Mutating a nanobody against an SgcJ/EcaC family oxidoreductase

The starting design was a 112-residue nanobody that sat across a helix, several strands and the neighbouring loops of its target, an SgcJ/EcaC family oxidoreductase from an Actinomycetes bacterium. All poses and binding outcomes here came from structure prediction, and none was measured.

Target sequence (possibly one domain of the protein): MTVAEVDAVAQAFHDGVANRDAAGLASLYAENGRFLPAGMEPCEGRTEIQSAMQQLLDMGARSLDVEPLDVREAGDMTIEYGRYTLGIEPEGGEAMTEIGKYVVVHEAQQDGSTKIVLDIFNSNTPAG

Starting nanobody: EVQLVESGGGLVQAGGSLRLSCVASGITFGLILMAWYRQPPGNERDWVATIFNNVTKYADSVKGRFTVSRDNAKNTLYLQMNSLEPEDTATYYCWDGLHKIWGQGTLVTVSS

Modelled complex:
């Protein structure tokens, strides 16, 4: 993937959260993609990923800034390391910010598109 | 069915300490987004503290005196309350932000 293509996916994550579009967020993943949030079981496939995205939005996720920091190509795959900043507006409480890091693997699809096949991320905030 | 049960309330003198517990049952995920609220007698329910993953936030009135924590192995959320003041008198409620449910509350009375 080019830098512009990686940046377009980062923008799609930003827009998907800002617009509360769980289906749009899930569409960034391959049909057999895996979403691996800390503290949760892996989500396998778009249906489970869309449900997880909807849960995050329902908890109050309102902004997501994705900053790619390193991008490496390996055949039909692109390995991306980066930083995220997640804004949460919980019901009744103060707004909160979670900063973390991710590794995402993009894979070229047979139709010429590129989709996320693996997405693992976790918070930089220490437990306890 | 997800349920929250608060406990640990009671009568305490000003300057004292109390630890509240909120035990969650029927949870299929960890305690990802949890909060404490309180309702003083005759008043609206006020936000006290929130925990999202490991990030915490506190109302200004309780900062430095109250600490929220959790034990995911026991599905339990805690509120440690130190340097209690008469103005802290309220029914304290646990809230689960993922399932959008409230506990039934536990009464804390702080006497002068």
């Amino acid at each position: 993937m080019t830098v512009a293509e990686v940046d377009a996916v980062a923008q799609a994550f930003h827009d998907g959260v800002a617009n509360r579009d769980a289906a749009g967020l899930a569409s960034l993943y391959a049909e057999n993609g895996r979403f691996l949030p800390a503290g949760m079981e892996p989500c396998e496939g778009r249906t489970e990923i869309q449900s997880a995205m909807q849960q995050l939005l329902d908890m109050g996720a309102r902004s997501l800034d994705v900053e790619p920091l390193d991008v490496r190509e390996a055949g039909d795959m692109t390995i991306e390391y980066g930083r995220y900043t997640l804004g949460i507006e919980p019901e009744g409480g103060e707004a909160m910010t979670e900063i973390g890091k991710y590794v995402v693997v993009h894979e070229a699809q047979q139709d010429g598109s590129t989709k996320i096949v693996l997405d693992i991320f976790n918070s930089n905030t220490p437990a306890g | 069915e997800v349920q929250l049960v608060e406990s640990g309330g009671g009568l305490v003198q000003a300057g004292g300490s109390l630890r509240l517990s909120c035990v969650a049952s029927g949870i299929t995920f960890g305690l990802i987004l949890m909060a404490w609220y309180r309702q003083p007698p005759g008043n609206e329910r006020d936000w006290v503290a929130t925990i999202f993953n490991n990030v915490t936030k506190y109302a200004d009135s309780v900062k430095g005196r109250f600490t929220v924590s959790r034990d995911n192995a026991k599905n339990t959320l805690y509120l440690q309350m130190n340097s209690l003041e008469p103005e802290d008198t309220a029914t304290y409620y646990c809230w689960d932000g993922l399932h959008k449910i409230w506990g039934q509350g536990t009464l804390v009375t702080v006497s002068s």

Numbering runs sequentially along each chain, without an antibody scheme. In CDR1, F29, I32 and L33 lay against a patch formed by the target's M40, Q55, M59 and P90. CDR2 covered the strands around target M96 and E98 and reached the tail at T125. CDR3 met the helix at target D58 and M59, while framework residues Y37 and W47 faced the target loop from E91 to E94. Each variant was compared with the parent sequence, meaning the best design up to that point, and all mutations were in the nanobody.

The first variant combined G to T at position 30 with F to V at position 52. G30 had no steady contact, whereas F52 rested on target L86, I88, M96 and E98. The pair was predicted to impair binding severely, and no reliable pose emerged. Valine may have been too small to cover that mostly hydrophobic surface, though the threonine could also have contributed.

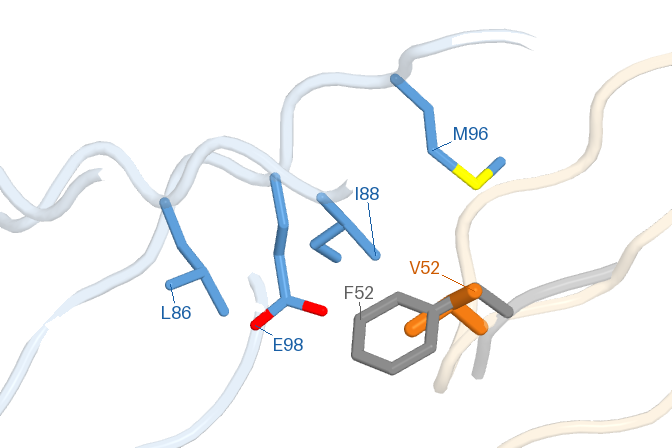
F to V at position 52 beside target L86, I88, M96 and E98, with the old side chain gray, the new one orange and target residues blue. The close-ups each come from a single predicted structure, whose polar contacts are dashed; the discussion ignores those that don't recur across predictions.

Next came L to Y at position 33 and V to N at position 55. L33 had touched target M59 and P90, and V55 had touched target M96 and T125. This was a predicted gain, and the variant became the parent sequence. Y33 lay against target P90 and M96 and hydrogen bonded to the backbone of E94, while N55 hydrogen bonded to target T125. Both mutations put a polar group within reach of a partner, which plausibly helped, but their shares could not be separated.

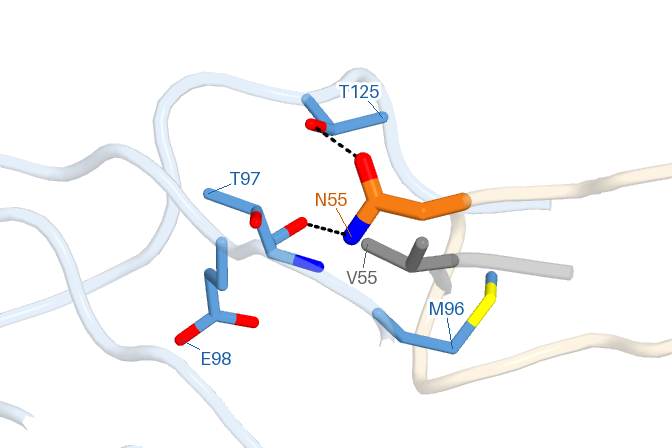
V to N at position 55, with target M96, T97, E98 and T125.

F to D at position 29 was then paired with Y to L at position 33. F29 had leaned on target M40 and Q55, and Y33 held its new place by the target loop. The calculation disfavored this variant. D29 found a hydrogen bond to the backbone of target E41 but brought its negative charge near that glutamate, and L33 lost the bond to target E94. Either cost could explain the result.

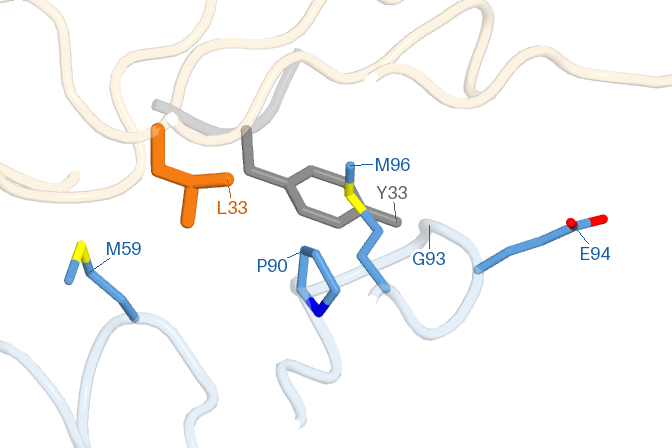
Y to L at position 33, with target M59, P90, G93, E94 and M96.

Another variant changed G to W at position 30 and L to M at position 31, where neither original residue contacted the target steadily. It was predicted to boost binding, and both mutations were carried forward. W30 settled against target F35, P37, M40, A52 and L56, and M31 reached target L56, M59 and L86. The likely benefit was burial of hydrophobic surface that the parent had left largely unused.

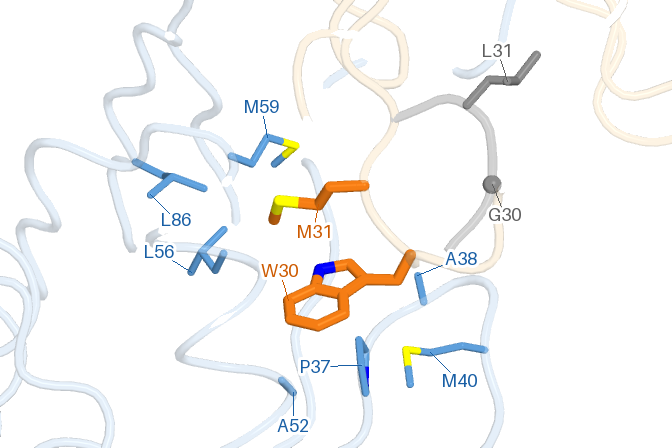
G to W at position 30 and L to M at position 31, with the old binder laid onto the new pose near target P37, M40, A52, L56, M59 and L86.

N to V at position 53 came with H to R at position 99. N53 had hydrogen bonded to target E98, while H99 in CDR3 had no lasting contact. The calculation favored the pair, making this the new parent sequence. V53 rested against target E98, N55 picked up a hydrogen bond to that glutamate, and N54 regained contact with target A127. R99 made no steady contact either. A better-seated CDR2 is one reading, although an indirect effect of the arginine remained possible.

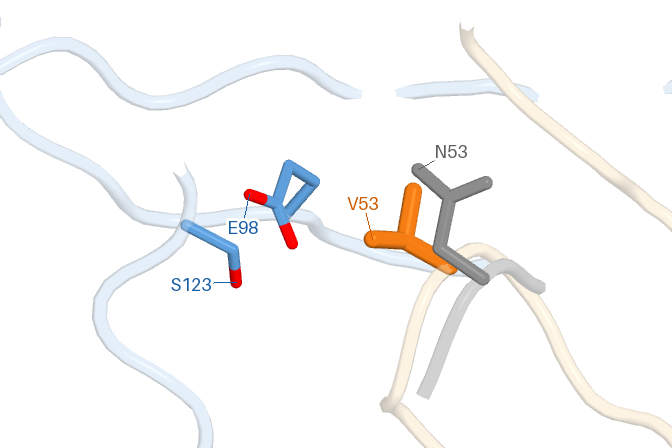
N to V at position 53, with target E98 and S123.

The following variant carried F to Y at position 52 and K to I at position 57. In the parent, F52 covered target I88, M96, T97 and E98, and K57 touched target M96 and formed a salt bridge with E94. A large predicted loss followed, with no dependable placement of the nanobody. Isoleucine could not keep the salt bridge, and the tyrosine hydroxyl may have fitted poorly against the strands.

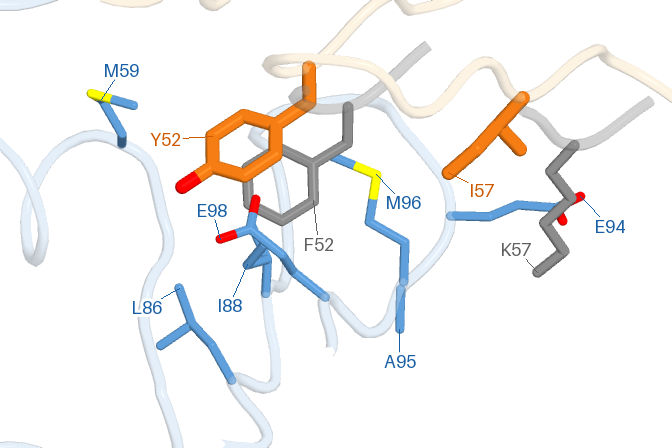
F to Y at position 52 and K to I at position 57, with target I88, E94, M96 and E98.

In CDR3, L to I at position 98 was combined with K to E at position 100. L98 had touched target M59, and K100 had hydrogen bonded to the backbone of target D58. These mutations were predicted to diminish binding. I98 kept the methionine contact, but E100 lost the hydrogen bond and sat near target E91. The charge reversal beside an acidic loop seemed the likelier cause.

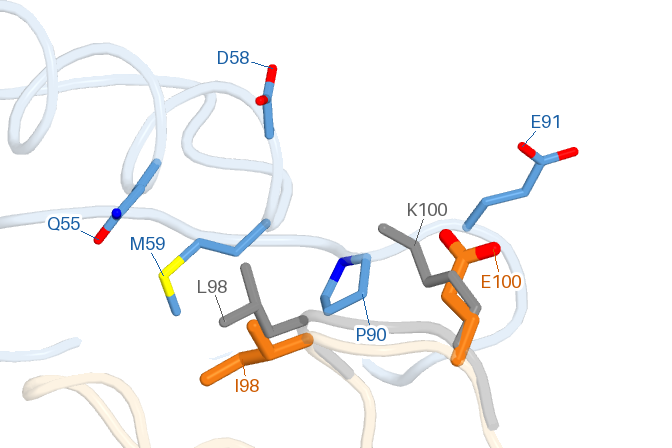
L to I at position 98 and K to E at position 100, with target D58, M59 and E91.

Y to W at position 33 and F to H at position 52 were tried together. Both old rings touched target I88 and M96, and Y33 also met target P90 and the E94 backbone. The variant was predicted to destabilize the complex greatly, and its pose was uncertain. Tryptophan lacks the tyrosine hydroxyl and histidine is smaller and more polar than phenylalanine, so either might have spoiled the fit.

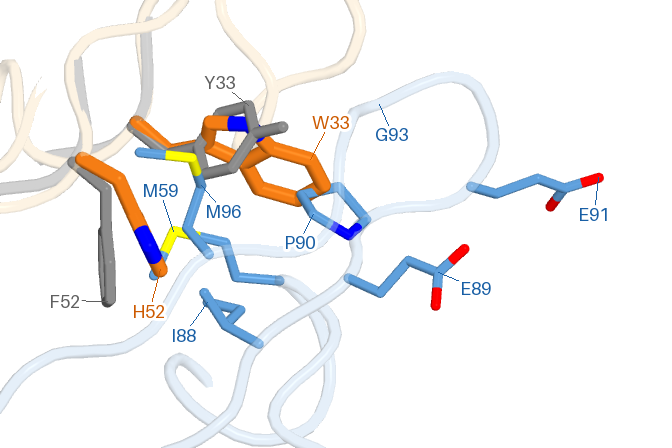
Y to W at position 33 and F to H at position 52, with the variant laid onto the earlier pose near target M59, I88, P90 and M96.

Then came V to K at position 53 and T to A at position 56. V53 had lain against target E98, and T56 only grazed target M96. The calculation strongly disfavored the pair. K53 did form a salt bridge with target E98, and A56 still brushed M96, but W30, M31 and Y33 lost their contacts with target F121, L86 and I88, respectively. The new charge pair perhaps came at the expense of CDR1 packing, though those changes hardly explained so large a drop.

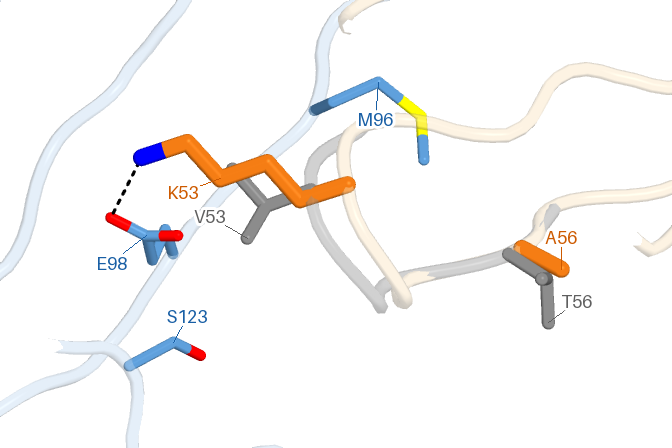
V to K at position 53 and T to A at position 56, with target M96, E98 and S123.

One variant restored two starting residues, with Y to L at position 33 and N to V at position 55. Y33 had supplied its ring contacts and backbone bond, while N55 by now hydrogen bonded to target E98, T125 and the backbone of T97. Binding was predicted to diminish sharply. L33 returned to target M59 and P90, and V55 made only nonpolar contact with target M96 and T125. Losing the hydrogen bonds at both sites probably outweighed a new salt bridge from K100 to target E91.

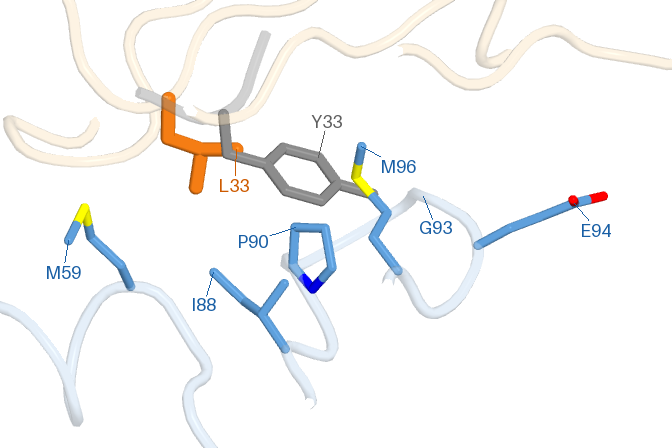
Y to L at position 33, with target M59, I88, P90, E94 and M96.

A related variant paired Y to L at position 33 with N to T at position 55, replacing the same partners of the target's E94 backbone and of T97, E98 and T125. This too was a large predicted loss. L33 sat as before, T55 touched only target M96, and K57 lost its salt bridge. With leucine at 33, threonine was no rescue, perhaps because its short hydroxyl could not reproduce the reach of the asparagine amide.

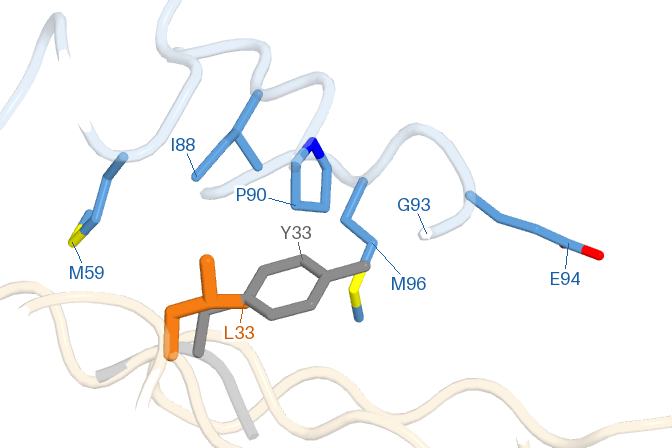
Y to L at position 33, shown among target M59, P90, G93, E94 and M96.

T to G at position 50 was combined with L to P at position 98. T50 had rested on target M96, and L98 on target M59. The result was a predicted loss. G50 scarcely reached its methionine, while P98 touched target Q55 and M59. Y33 also lost its backbone hydrogen bond and M31 left target L86, suggesting that the missing side chain or the rigid proline had shifted the fit.

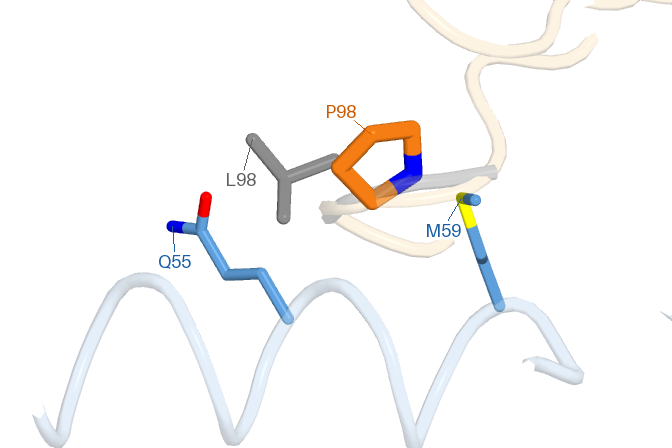
L to P at position 98, with the old binder laid onto the new pose near target Q55 and M59.

The next mutations were F to M at position 29 and Y to F at position 33. In this parent F29 lay along the target helix at Q55, L56 and M59, and Y33 bonded to the target's E94 backbone. The calculation heavily disfavored the variant and could not place it with confidence. Removing the hydroxyl presumably broke that bond, but trading a ring for flexible methionine on the helix may have mattered as well.

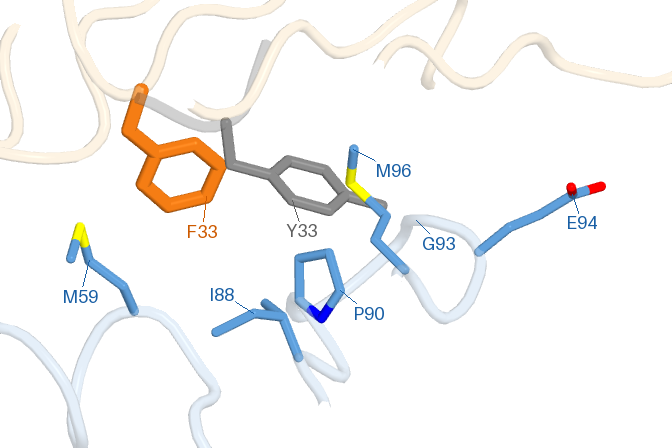
Y to F at position 33, with target I88, P90, E94 and M96.

F to G at position 52 went with L to V at position 98, changing the residues that covered the target strands around M96 and the helix at M59. They were predicted to impair binding greatly, leaving no trustworthy pose. Both reduced hydrophobic bulk, and losing the entire ring at 52 was probably the greater disturbance.

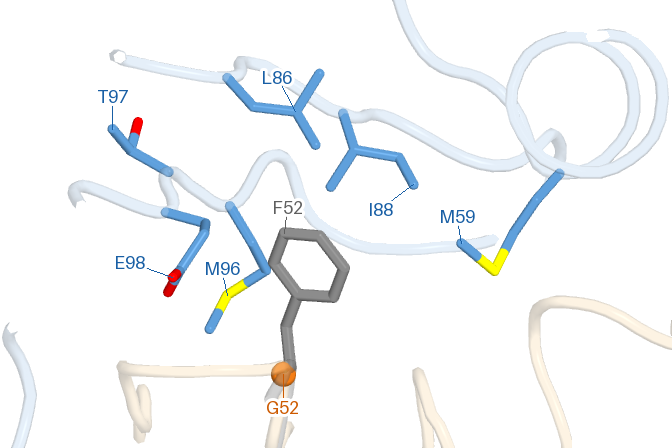
F to G at position 52, with the variant laid onto the earlier pose near target L86, I88, M96, T97 and E98.

Another variant introduced F to Y at position 29 and K to Y at position 57. F29 had contacted target Q55, L56 and M59, and K57 had paired with target E94. The predicted loss was large, again without a well-defined complex. The lysine's charge was gone and a hydroxyl had been added by the helix, but without a pose neither could be singled out.

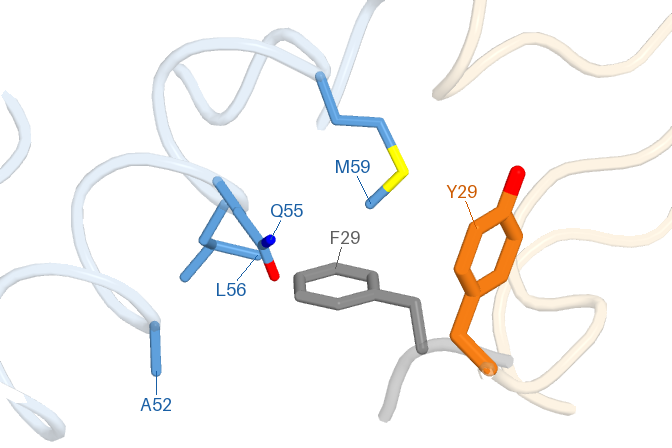
F to Y at position 29, with the variant laid onto the earlier pose near target A52, Q55, L56 and M59.

Y to V at position 33 and F to W at position 52 replaced the rings that shared target I88 and M96. This was predicted to destabilize the complex, although a pose was retained. V33 touched target M59, I88 and P90 without the backbone bond. W52 kept the phenylalanine's contacts and extended to target M59 and L86, while M31 lost its hold on the latter. The larger ring seemed to be accommodated, but the extra contact apparently did not repay what was lost.

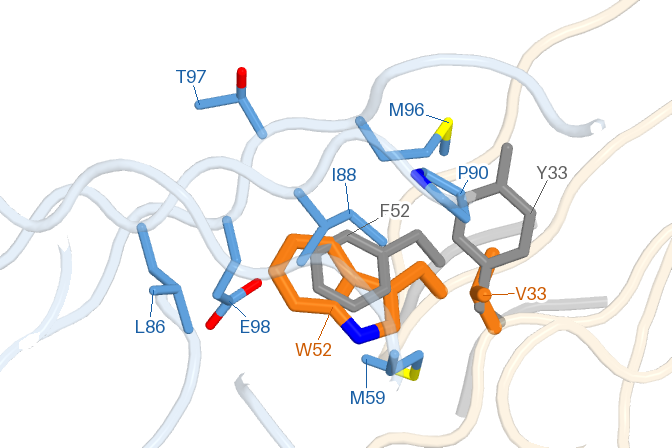
Y to V at position 33 and F to W at position 52, with target M59, L86, I88, P90 and M96.

Y to D at position 33 was tried with F to L at position 52, again replacing the rings over target I88 and M96. The calculation disfavored this by a wide margin and gave no credible pose. Aspartate would bring a negative charge to a hydrophobic patch bordered by glutamates, and leucine would offer less flat surface than phenylalanine, so both were plausible liabilities.

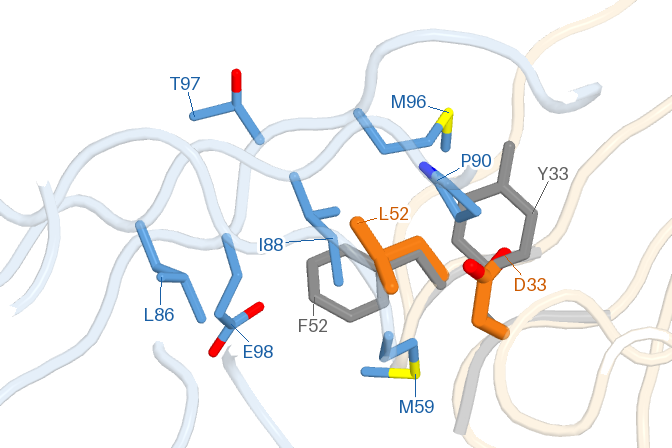
Y to D at position 33 and F to L at position 52, with the variant laid onto the earlier pose near target I88, P90, M96 and E98.

The best design overall was the parent sequence carrying W30, M31, Y33, V53, N55 and R99. It showed a large predicted gain over the start, with a confidently modelled interface.

Final nanobody: EVQLVESGGGLVQAGGSLRLSCVASGITFWMIYMAWYRQPPGNERDWVATIFVNNTKYADSVKGRFTVSRDNAKNTLYLQMNSLEPEDTATYYCWDGLRKIWGQGTLVTVSS

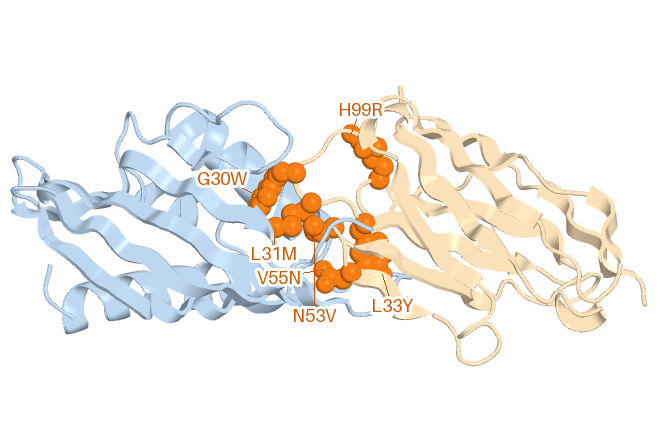
The whole final complex, with the target pale blue, the nanobody pale orange and side chains that differ from the start as orange spheres.

For this target, the predictions favored broad hydrophobic coverage edged with hydrogen bonds, with the caveat that every mutation was tested in a pair. In CDR1 they favored F29 along the target helix, a large aromatic at 30 against target F35, P37, M40, L56 and F121, and methionine at 31 reaching target L56 and L86. Over target I88 and M96 they preferred F52 beside Y33, whose hydroxyl could reach the target's E94 backbone. Of the replacements at 52, only tryptophan came with a reliable pose.

Around that core, the calculations favored valine at 53, asparagine at 55 to bond with target T97, E98 and T125, and lysines at 57 and 100 for target E94 and the D58 backbone. T50 and L98 maintained contact with target M96 and M59, while R99 had no evident role. The changes to avoid, as predicted, were acidic side chains near target E41 or the E91 to E94 loop, shrinking the ring at 52, removing the hydrogen-bonding groups at 33 and 55, and gaining a salt bridge at the cost of hydrophobic packing.